# Antibody Fv variants against a Chondromyces STAS/SEC14 domain-containing protein

The target is a STAS/SEC14 domain-containing protein from Chondromyces.

Target sequence: MFLIKVDRIRALVLCTLWGRIELDEMRRFDTEFGDALTCLQGRNIRINADFRGLKPVAPQIAEILRRRQEHALDCGATKIAEVADSEVLSLQLTRIARESGADRITRRFPTDLAARVWLLDDQA

Starting Fv, with its heavy chain (HC) and light chain (LC) each numbered sequentially: VH: EVQLQQSGAELVRPGALVKLSCKASGFPLTKFAIHWVKQRPEQGLELIGWINPGNGETIYDPKFQDKASITADTSSNTAYLQLSSLTSEDTAVYYCARRRRRRLDYWGQGTTLTVSS VL: DIKMTQSPSSMSASLGESVTITCKASRDIRYGISWYQQKPWKSPKTLIYYASRLQDGVPSRFSGSGSGQDYSLTISSLESDDTATYYCLQSYGELLTFGSGTKLELK

This is the structural model for those sequences.
């Protein structure tokens, strides 16, 4: 399951992925997330990705995440906050971020509040 | 093939208004931010501002806030730079450029504007 | 408003040498820098983006490095075709800011 919200005023994309995601559902996420990034292109885009309750992902799902992270960098993303509660998923997310180059702008947080505080702070 | 084709050289008088064009081919204008850059003779590069043609939002460098107006026509796949109240300080080459992957990856050929009496 | 301080303003070097051009940002720009080559009467050409990524079609003798506020472009094994003006550009802010340029001449 997923949900995407866009705050155009703050150039903030909020996405939540939860449970076991099937490839068809992930392709819908891919389209909607891509559209959100294009809507904000050129802005100082900040992304909050809540992965709490997300099961470890198959390679095809991981590749979609990698491509969207690369797309985020292309559109001007400067901060990516990940909220995660699984050690296995966290290892996957670290590898994905390194492969896309998004590791330079990604931080992981235990709570949504901590992530949002960091995302909206103009300090690094 | 990605191209940004800019309008031809302009010779105008002080106080006039000019509208420069930047026609994109090989990509939909709505998918990329378009930047305008000024370069005076023997000088460096200076951002004027940019537009997201998909929603019409613009951002200007404060130095150009009252000088420049950036627009886009998605049906003709063309971005525009309008300069008003022209002075000799506006004599320059003006570039349009596409933003991708946090860089300006394709540039127009430049339009030379000369402001002279 | 993020200022970019580029140095040197000009330099001369011999064929086959290595040169380094620097840009310092007024704040942390988190690898949001790109480097451009401009030859007389030509539009700028992208060399490096994201601080260290090589643009397709650019020779690997061009390289970029740095982090935080401090970044550099290195051109190794200089060729006569490298005579140009080089600019850095920060893209961390929503308003992009160019460095003042470095004119490179080969002896």
């Amino acid at each position: 399951m997923f949900l995407i919200k866009v705050d155009r005023i703050r150039a903030l994309v909020l996405c939540t992925l939860w449970g076991r995601i099937e490839l068809d559902e992930m392709r819908r996420f891919d389209t909607e997330f891509g559209d959100a990034l294009t809507c904000l292109q050129g802005r100082n885009i900040r992304i909050n990705a809540d992965f709490r309750g997300l099961k470890p992902v198959a390679p095809q799902i991981a590749e979609i995440l990698r491509r969207r992270q690369e797309h985020a960098l292309d559109c001007g993303a400067t901060k990516i906050a990940e909220v995660a509660d699984s050690e296995v998923l966290s290892l996957q997310l670290t590898r994905i971020a390194r492969e896309s180059g998004a590791d330079r702008i990604t931080r992981r947080f235990p709570t949504d509040l901590a992530a949002r505080v960091w995302l909206l702070d103009d300090q690094a | 093939e990605v191209q940004l084709q800019q309008s031809g050289a302009e010779l105008v008088r002080p106080g006039a208004l000019v509208k420069l064009s930047c026609k994109a081919s090989g990509f939909p204008l709505t998918k990329f931010a378009i930047h305008w850059v000024k370069q005076r003779p023997e000088q460096g590069l200076e951002l004027i501002g940019w537009i997201n043609p998909g929603n019409g939002e613009t951002i200007y460098d404060p130095k150009f806030q009252d000088k420049a107006s950036i627009t886009a026509d998605t049906s003709s796949n063309t971005a525009y730079l309008q300069l008003s109240s022209l002075t000799s300080e506006d004599t320059a080459v003006y570039y349009c450029a596409r933003r991708r992957r946090r860089r300006l990856d394709y540039w127009g050929q430049g339009t030379t504007l000369t402001v002279s009496s | 408003d993020i200022k970019m301080t580029q140095s040197p303003s000009s330099m001369s070097a011999s064929l086959g040498e290595s040169v380094t051009i620097t840009c310092k940002a007024s704040r942390d720009i988190r690898y949001g820098i790109s480097w451009y080559q401009q030859k007389p009467w030509k539009s700028p050409k992208t060399l490096i983006y994201y601080a260290s990524r090589l643009q397709d079609g650019v020779p690997s003798r061009f390289s970029g490095s740095g982090s935080g506020q401090d970044y550099s472009l290195t051109i190794s094994s200089l060729e006569s075709d490298d005579t140009a003006t080089y600019y850095c550009l920060q893209s961390y802010g929503e308003l992009l800011t160019f460095g003042s340029g470095t004119k490179l001449e080969l002896k």

All structures and binding effects described here are computed, not measured.

## LC Y31→F / LC S52→H

This pair of swaps is predicted to leave binding essentially unchanged. In CDR-L1, F31 rests against target R104 as the tyrosine did, and in CDR-L2, H52 takes over the serine's hydrogen bond to the same arginine. The new side chains appear to do the same jobs as the old ones, and the starting design stays in place.

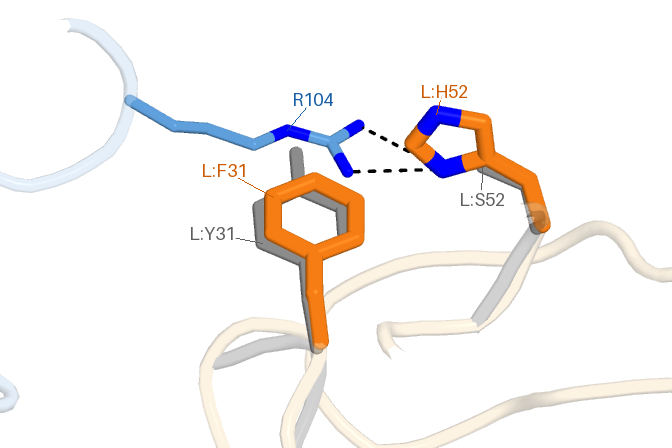
LC Y31→F / LC S52→H near target R104, with the old binder overlaid on the new pose, old side chains in gray, new ones in orange and target residues in blue. Dashes in these pictures mark polar contacts in a single prediction; a bond that most other predictions lack is treated as absent in the text.

## LC Y92→V

Predicted binding stays about level with the starting design. The CDR-L3 tyrosine lies against target T78, whereas the shorter valine only grazes target N44. The backbone hydrogen bond between HC R101 and target D74 also disappears. Neither loss seems costly here, but the swap is not kept.

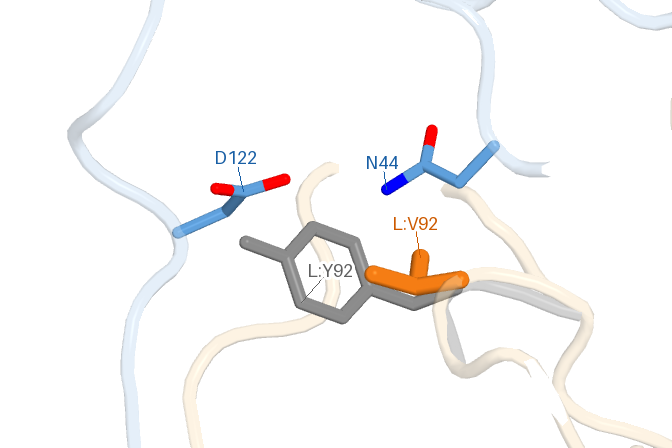
LC Y92→V with target N44 and D122, the old binder overlaid on the new pose.

## HC G54→Y

This variant is predicted to bind much more tightly. The CDR-H2 glycine has no lasting contact with the target, while tyrosine settles against the helical target residues T38 and C39. LC R27 also picks up a contact with target A124. Covering unused helix surface may contribute, as may replacing a flexible glycine in the loop. This becomes the best design so far.

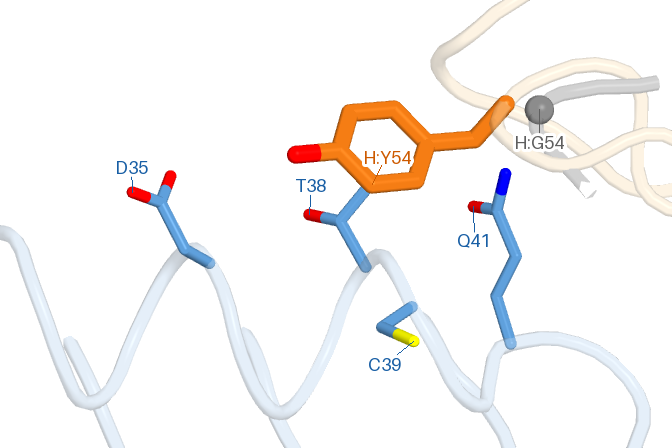
HC G54→Y beside target D35, T38, C39 and Q41.

## HC N52→Q

The swap is predicted to destabilize the complex severely. In CDR-H2, N52 hydrogen-bonds to the target backbone at T38 and C39, and both touches and hydrogen-bonds to target Q41. With glutamine, the Fv has no reliable modelled placement, so its contacts cannot be read. The amide is the same, but an extra methylene probably carries it past its partners. N52 stays.

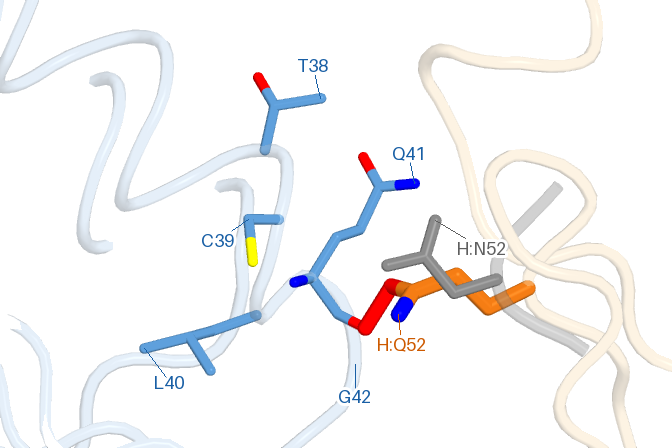
HC N52→Q with target T38, C39, L40, Q41 and G42.

## HC R101→S

Little change in binding is predicted relative to the best design so far. The CDR-H3 arginine lies against target L73 and D74 and forms a salt bridge with D74. Serine gives these up but preserves the backbone-to-backbone hydrogen bond with D74. Meanwhile, HC R102 gains a bond to the backbone of target A77, LC Y31 meets target R104, and LC R53 no longer sits near that like charge. These shifts may offset the lost salt bridge. The swap is not carried forward.

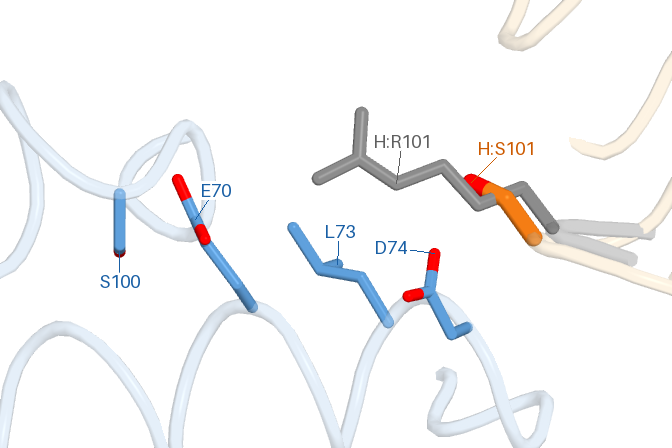
HC R101→S with target E70, L73, D74 and S100.

## LC Y31→A / LC Y50→H

The variant is predicted to bind about as tightly as the best design so far. Position 31 has no persistent target contact as either tyrosine or alanine. In CDR-L2, Y50 leans on target R104, a contact that histidine does not maintain, and LC R27 loses touch with target A124. These contacts appear to contribute little. Neither swap is kept.

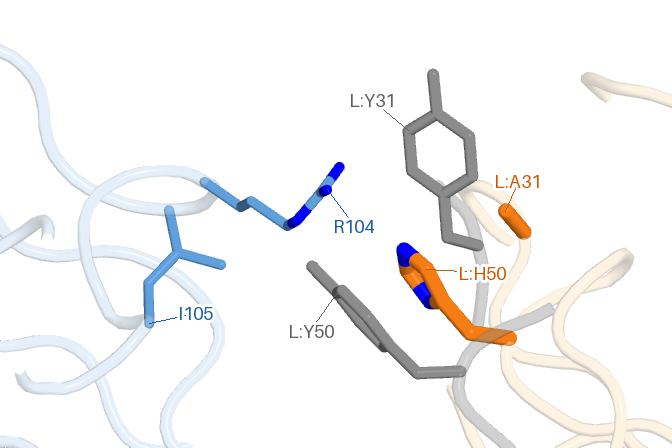
LC Y31→A / LC Y50→H near target R104 and I105.

## LC Y50→S

Serine has no appreciable predicted effect on the stability of the complex. The ring's contact with target R104 gives way to a hydrogen bond from the backbone of LC S50 to that arginine, and the LC R27 contact with target A124 drops out. Together with the histidine result, this suggests that position 50 does not need a large aromatic side chain. Y50 remains.

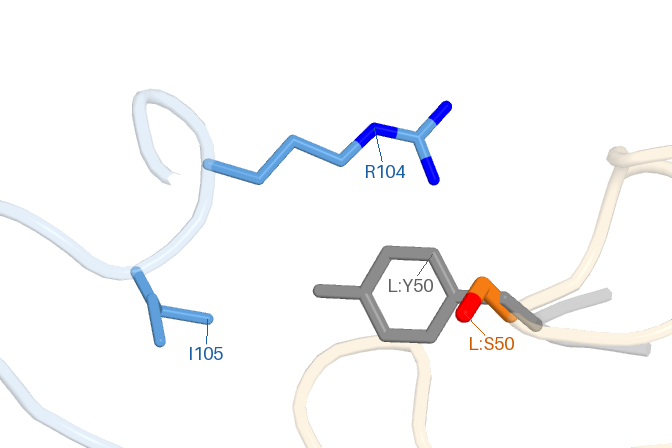
LC Y50→S near target R104 and I105.

## HC N52→T

Binding is predicted to be far weaker with threonine. The modelled complex is too uncertain to show what, if anything, replaces the asparagine's hydrogen bonds to target T38, C39 and Q41. Threonine is polar, but it branches close to the backbone and lacks an amide. With glutamine also faring badly, the site seems to need both the reach and the bonding pattern of asparagine, which is retained.

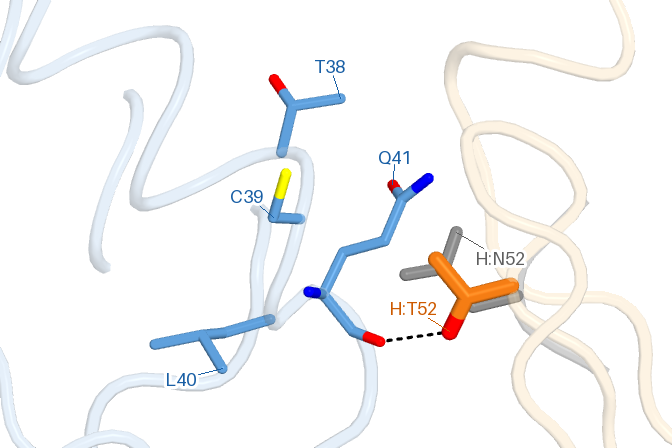
HC N52→T with target T38, C39, L40 and Q41.

## LC Y31→R

This swap is predicted to be roughly neutral for binding. Neither the tyrosine nor the arginine engages the target consistently, and LC R27 again loses its contact with target A124. A side chain with no regular partner can plausibly change charge without much consequence. The best design so far still carries only HC G54→Y.

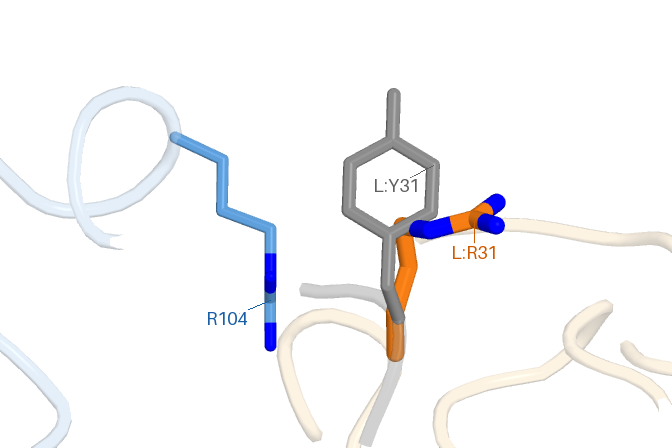
LC Y31→R near target R104.

## HC R99→M / LC Y31→V

Together, these swaps are predicted to stabilize the complex. In CDR-H3, R99 touches target G42 and hydrogen-bonds to its backbone, while methionine only brushes target G42 and D74. Nearby HC R102 now bonds to the target backbone at G42 and R43. LC position 31 remains without a regular contact, and LC R27 leaves target A124.

Removing one arginine from a crowded, positively charged loop may let R102 reach the target backbone. However, neither swap is tested alone, so the credit belongs to the pair. Both enter the best design so far.

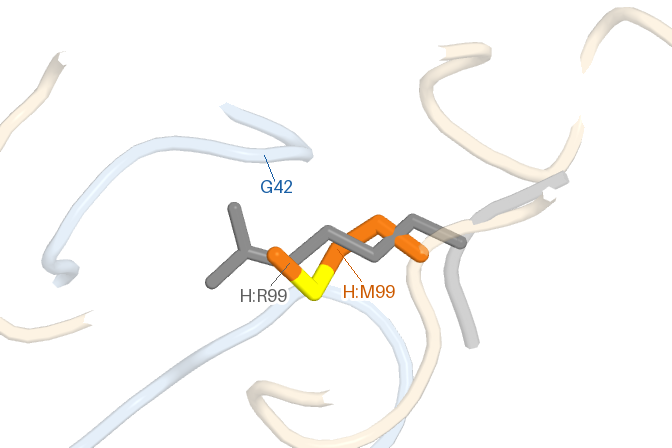
HC R99→M beside target G42.

## HC Y54→E

The glutamate variant is predicted to bind more weakly. In the best design so far, Y54 covers target T38 and C39 and hydrogen-bonds to target D35. Glutamate keeps only the T38 contact, and the backbone bond between HC R101 and target D74 is lost too. A negative charge near D35 is a likely source of repulsion. Y54 stays.

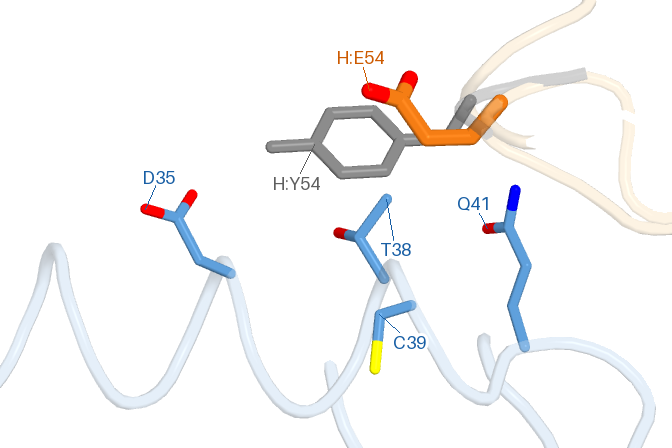
HC Y54→E beside target D35, T38, C39 and Q41.

## HC A33→D

A large loss of complex stability is predicted. The CDR-H1 alanine sits at the edge of contact with target Q41 and G42. Aspartate presses against Q41 and hydrogen-bonds to the G42 backbone, and LC R30 and Y50 gain contacts with target K79 and R104, respectively. In exchange, HC Y54 loses its bond to target D35 and HC R102 leaves target T78. The contacts alone do not explain so large a drop, but burying a carboxylate in a tight space may cost more than a hydrogen bond returns. A33 is retained.

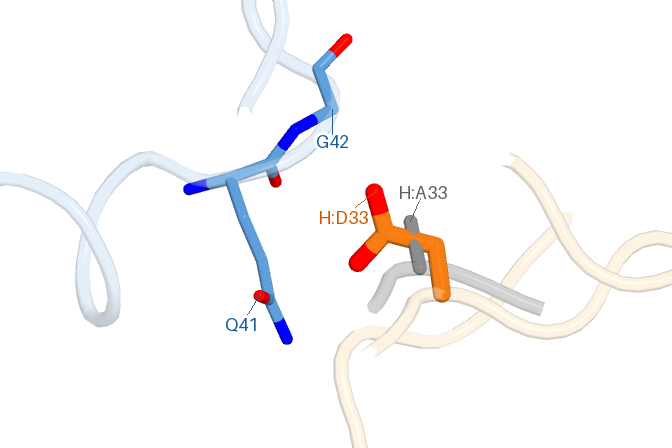
HC A33→D with target Q41 and G42.

## HC P53→I

Isoleucine is predicted to weaken binding sharply. The CDR-H2 proline only skims target Q41, and isoleucine makes no sustained contact, while LC Y92 gains a hydrogen bond to target R46. These small changes do not account for the result. Proline may instead hold the loop in the shape that presents HC N52 and Y54. The swap is dropped.

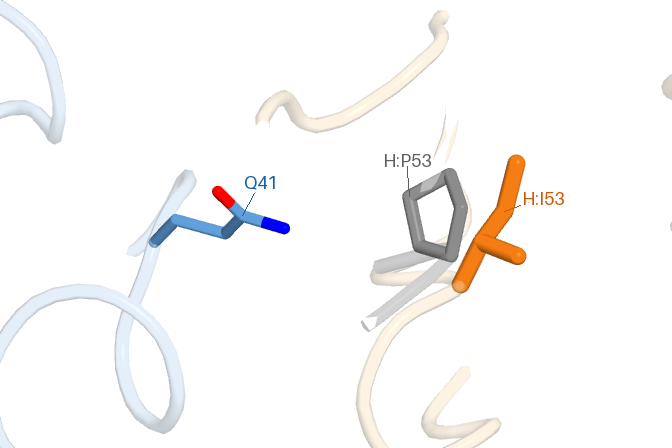
HC P53→I near target Q41.

## LC G32→F

This variant is predicted to bind more tightly. The CDR-L1 glycine offers the target no stable contact, whereas phenylalanine reaches target T78 and I105. Its nonpolar ring plausibly suits the threonine methyl and the isoleucine side chain.

Elsewhere, HC M99 settles against target G42, HC R102 bonds to the backbone of target G76, and LC R30 meets target K79. The HC Y54 bond to target D35 and an LC R53 contact with target R104 are lost. F32 joins the best design so far.

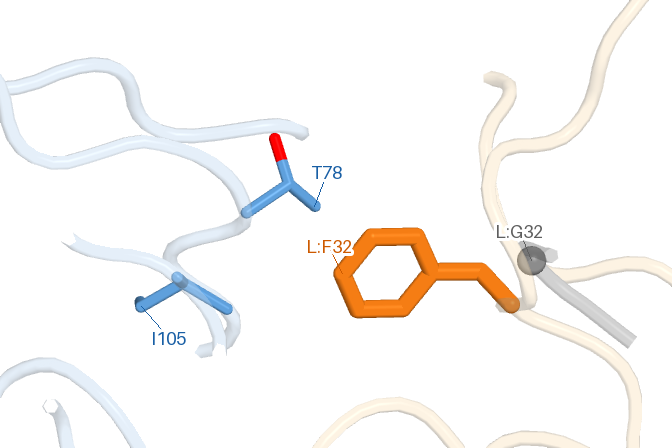
LC G32→F with target T78 and I105.

## HC Y54→A

Predicted binding is about the same with alanine. The tyrosine's contact with target T38 and C39 shrinks to a light touch on T38 and Q41, and HC R101 loses its backbone bond to target D74. Ring packing therefore cannot be the whole story at position 54. The earlier gain may come partly from replacing glycine, or the swaps added since may make the ring less necessary. Y54 is kept.

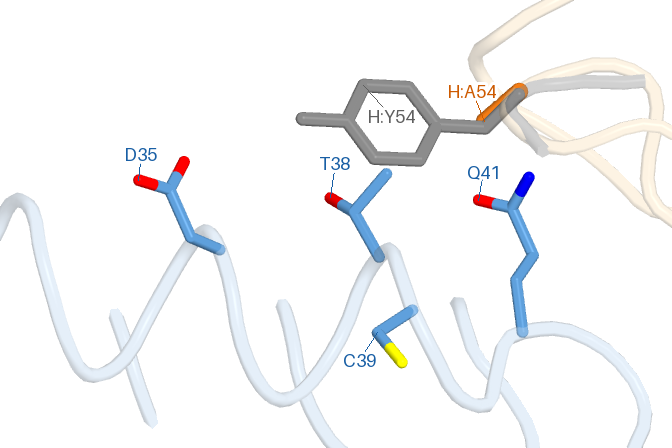
HC Y54→A beside target D35, T38, C39 and Q41.

## HC R102→K / LC E94→P

The pair is predicted to destabilize the complex. HC R102 hydrogen-bonds to the target backbone at G42, R43 and G76 and lies against target G76 and T78, while lysine keeps only a touch on G76. In CDR-L3, E94 contacts target R43, forms a salt bridge with it and bonds to the backbone of target N44, and proline does none of this. HC M99 also loses target G42.

Lysine preserves the charge but lacks arginine's spread of hydrogen-bond donors, and proline has no charge to pair with R43. Either or both could explain the decline, and neither is kept.

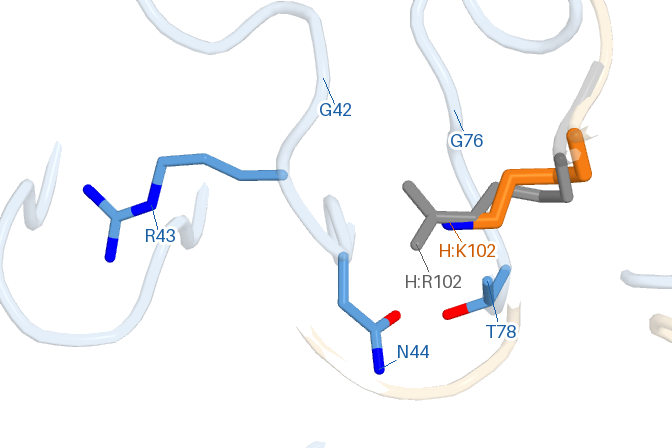
HC R102→K with target G42, R43, N44, G76 and T78.

## LC F32→Q

With glutamine, the Fv is predicted to bind more weakly. Q32 still meets target T78 but not I105. HC M99 loses target G42 and HC R102 loses its bond to target G76, although HC Y54 regains its bond to target D35. Since glycine and glutamine both miss I105 and both trail phenylalanine, nonpolar bulk that reaches this residue seems to matter. F32 stays.

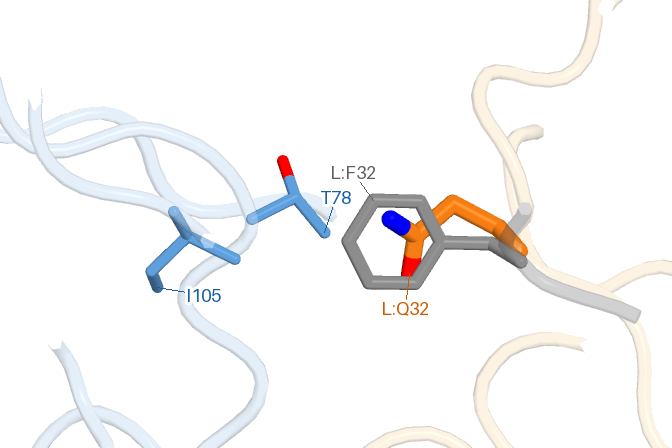
LC F32→Q with target T78 and I105.

## Final design

The best design overall carries HC G54→Y / HC R99→M / LC Y31→V / LC G32→F. It is predicted to bind much more tightly than the starting Fv, and its interface is modelled with confidence.

Final sequence: VH: EVQLQQSGAELVRPGALVKLSCKASGFPLTKFAIHWVKQRPEQGLELIGWINPYNGETIYDPKFQDKASITADTSSNTAYLQLSSLTSEDTAVYYCARMRRRRLDYWGQGTTLTVSS VL: DIKMTQSPSSMSASLGESVTITCKASRDIRVFISWYQQKPWKSPKTLIYYASRLQDGVPSRFSGSGSGQDYSLTISSLESDDTATYYCLQSYGELLTFGSGTKLELK

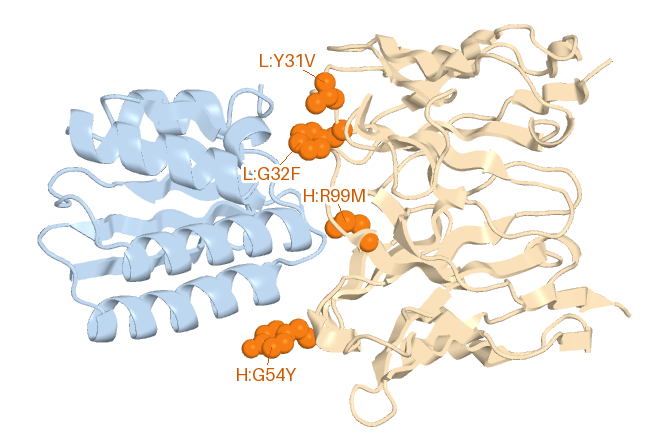
The whole final complex, with the target in pale blue, the binder in pale orange and side chains that differ from the start as orange spheres.

## What the predictions favor

The most sensitive part of the interface faces target T38 to G42. Here the predictions favor asparagine at HC 52 for its hydrogen bonds, proline at HC 53, probably for loop shape, and a small, uncharged alanine at HC 33. HC 54 does well with tyrosine, and alanine is comparable in the final background.

Target T78 and I105 favor a large nonpolar side chain, such as phenylalanine, at LC 32. The target's G42 to N44 loop is served by arginine at HC 102, which bonds to its backbone, and glutamate at LC 94, which pairs with R43. The evidence supports keeping these two as a pair, just as it supports methionine at HC 99 only alongside valine at LC 31.

There is more latitude at LC 31, 50 and 52, around target R104, and at LC 92 and HC 101, where the swaps tried in earlier backgrounds barely move predicted binding. The changes to avoid are glutamine or threonine at HC 52, isoleucine at HC 53, acidic residues at HC 33 or 54, and glycine or glutamine at LC 32.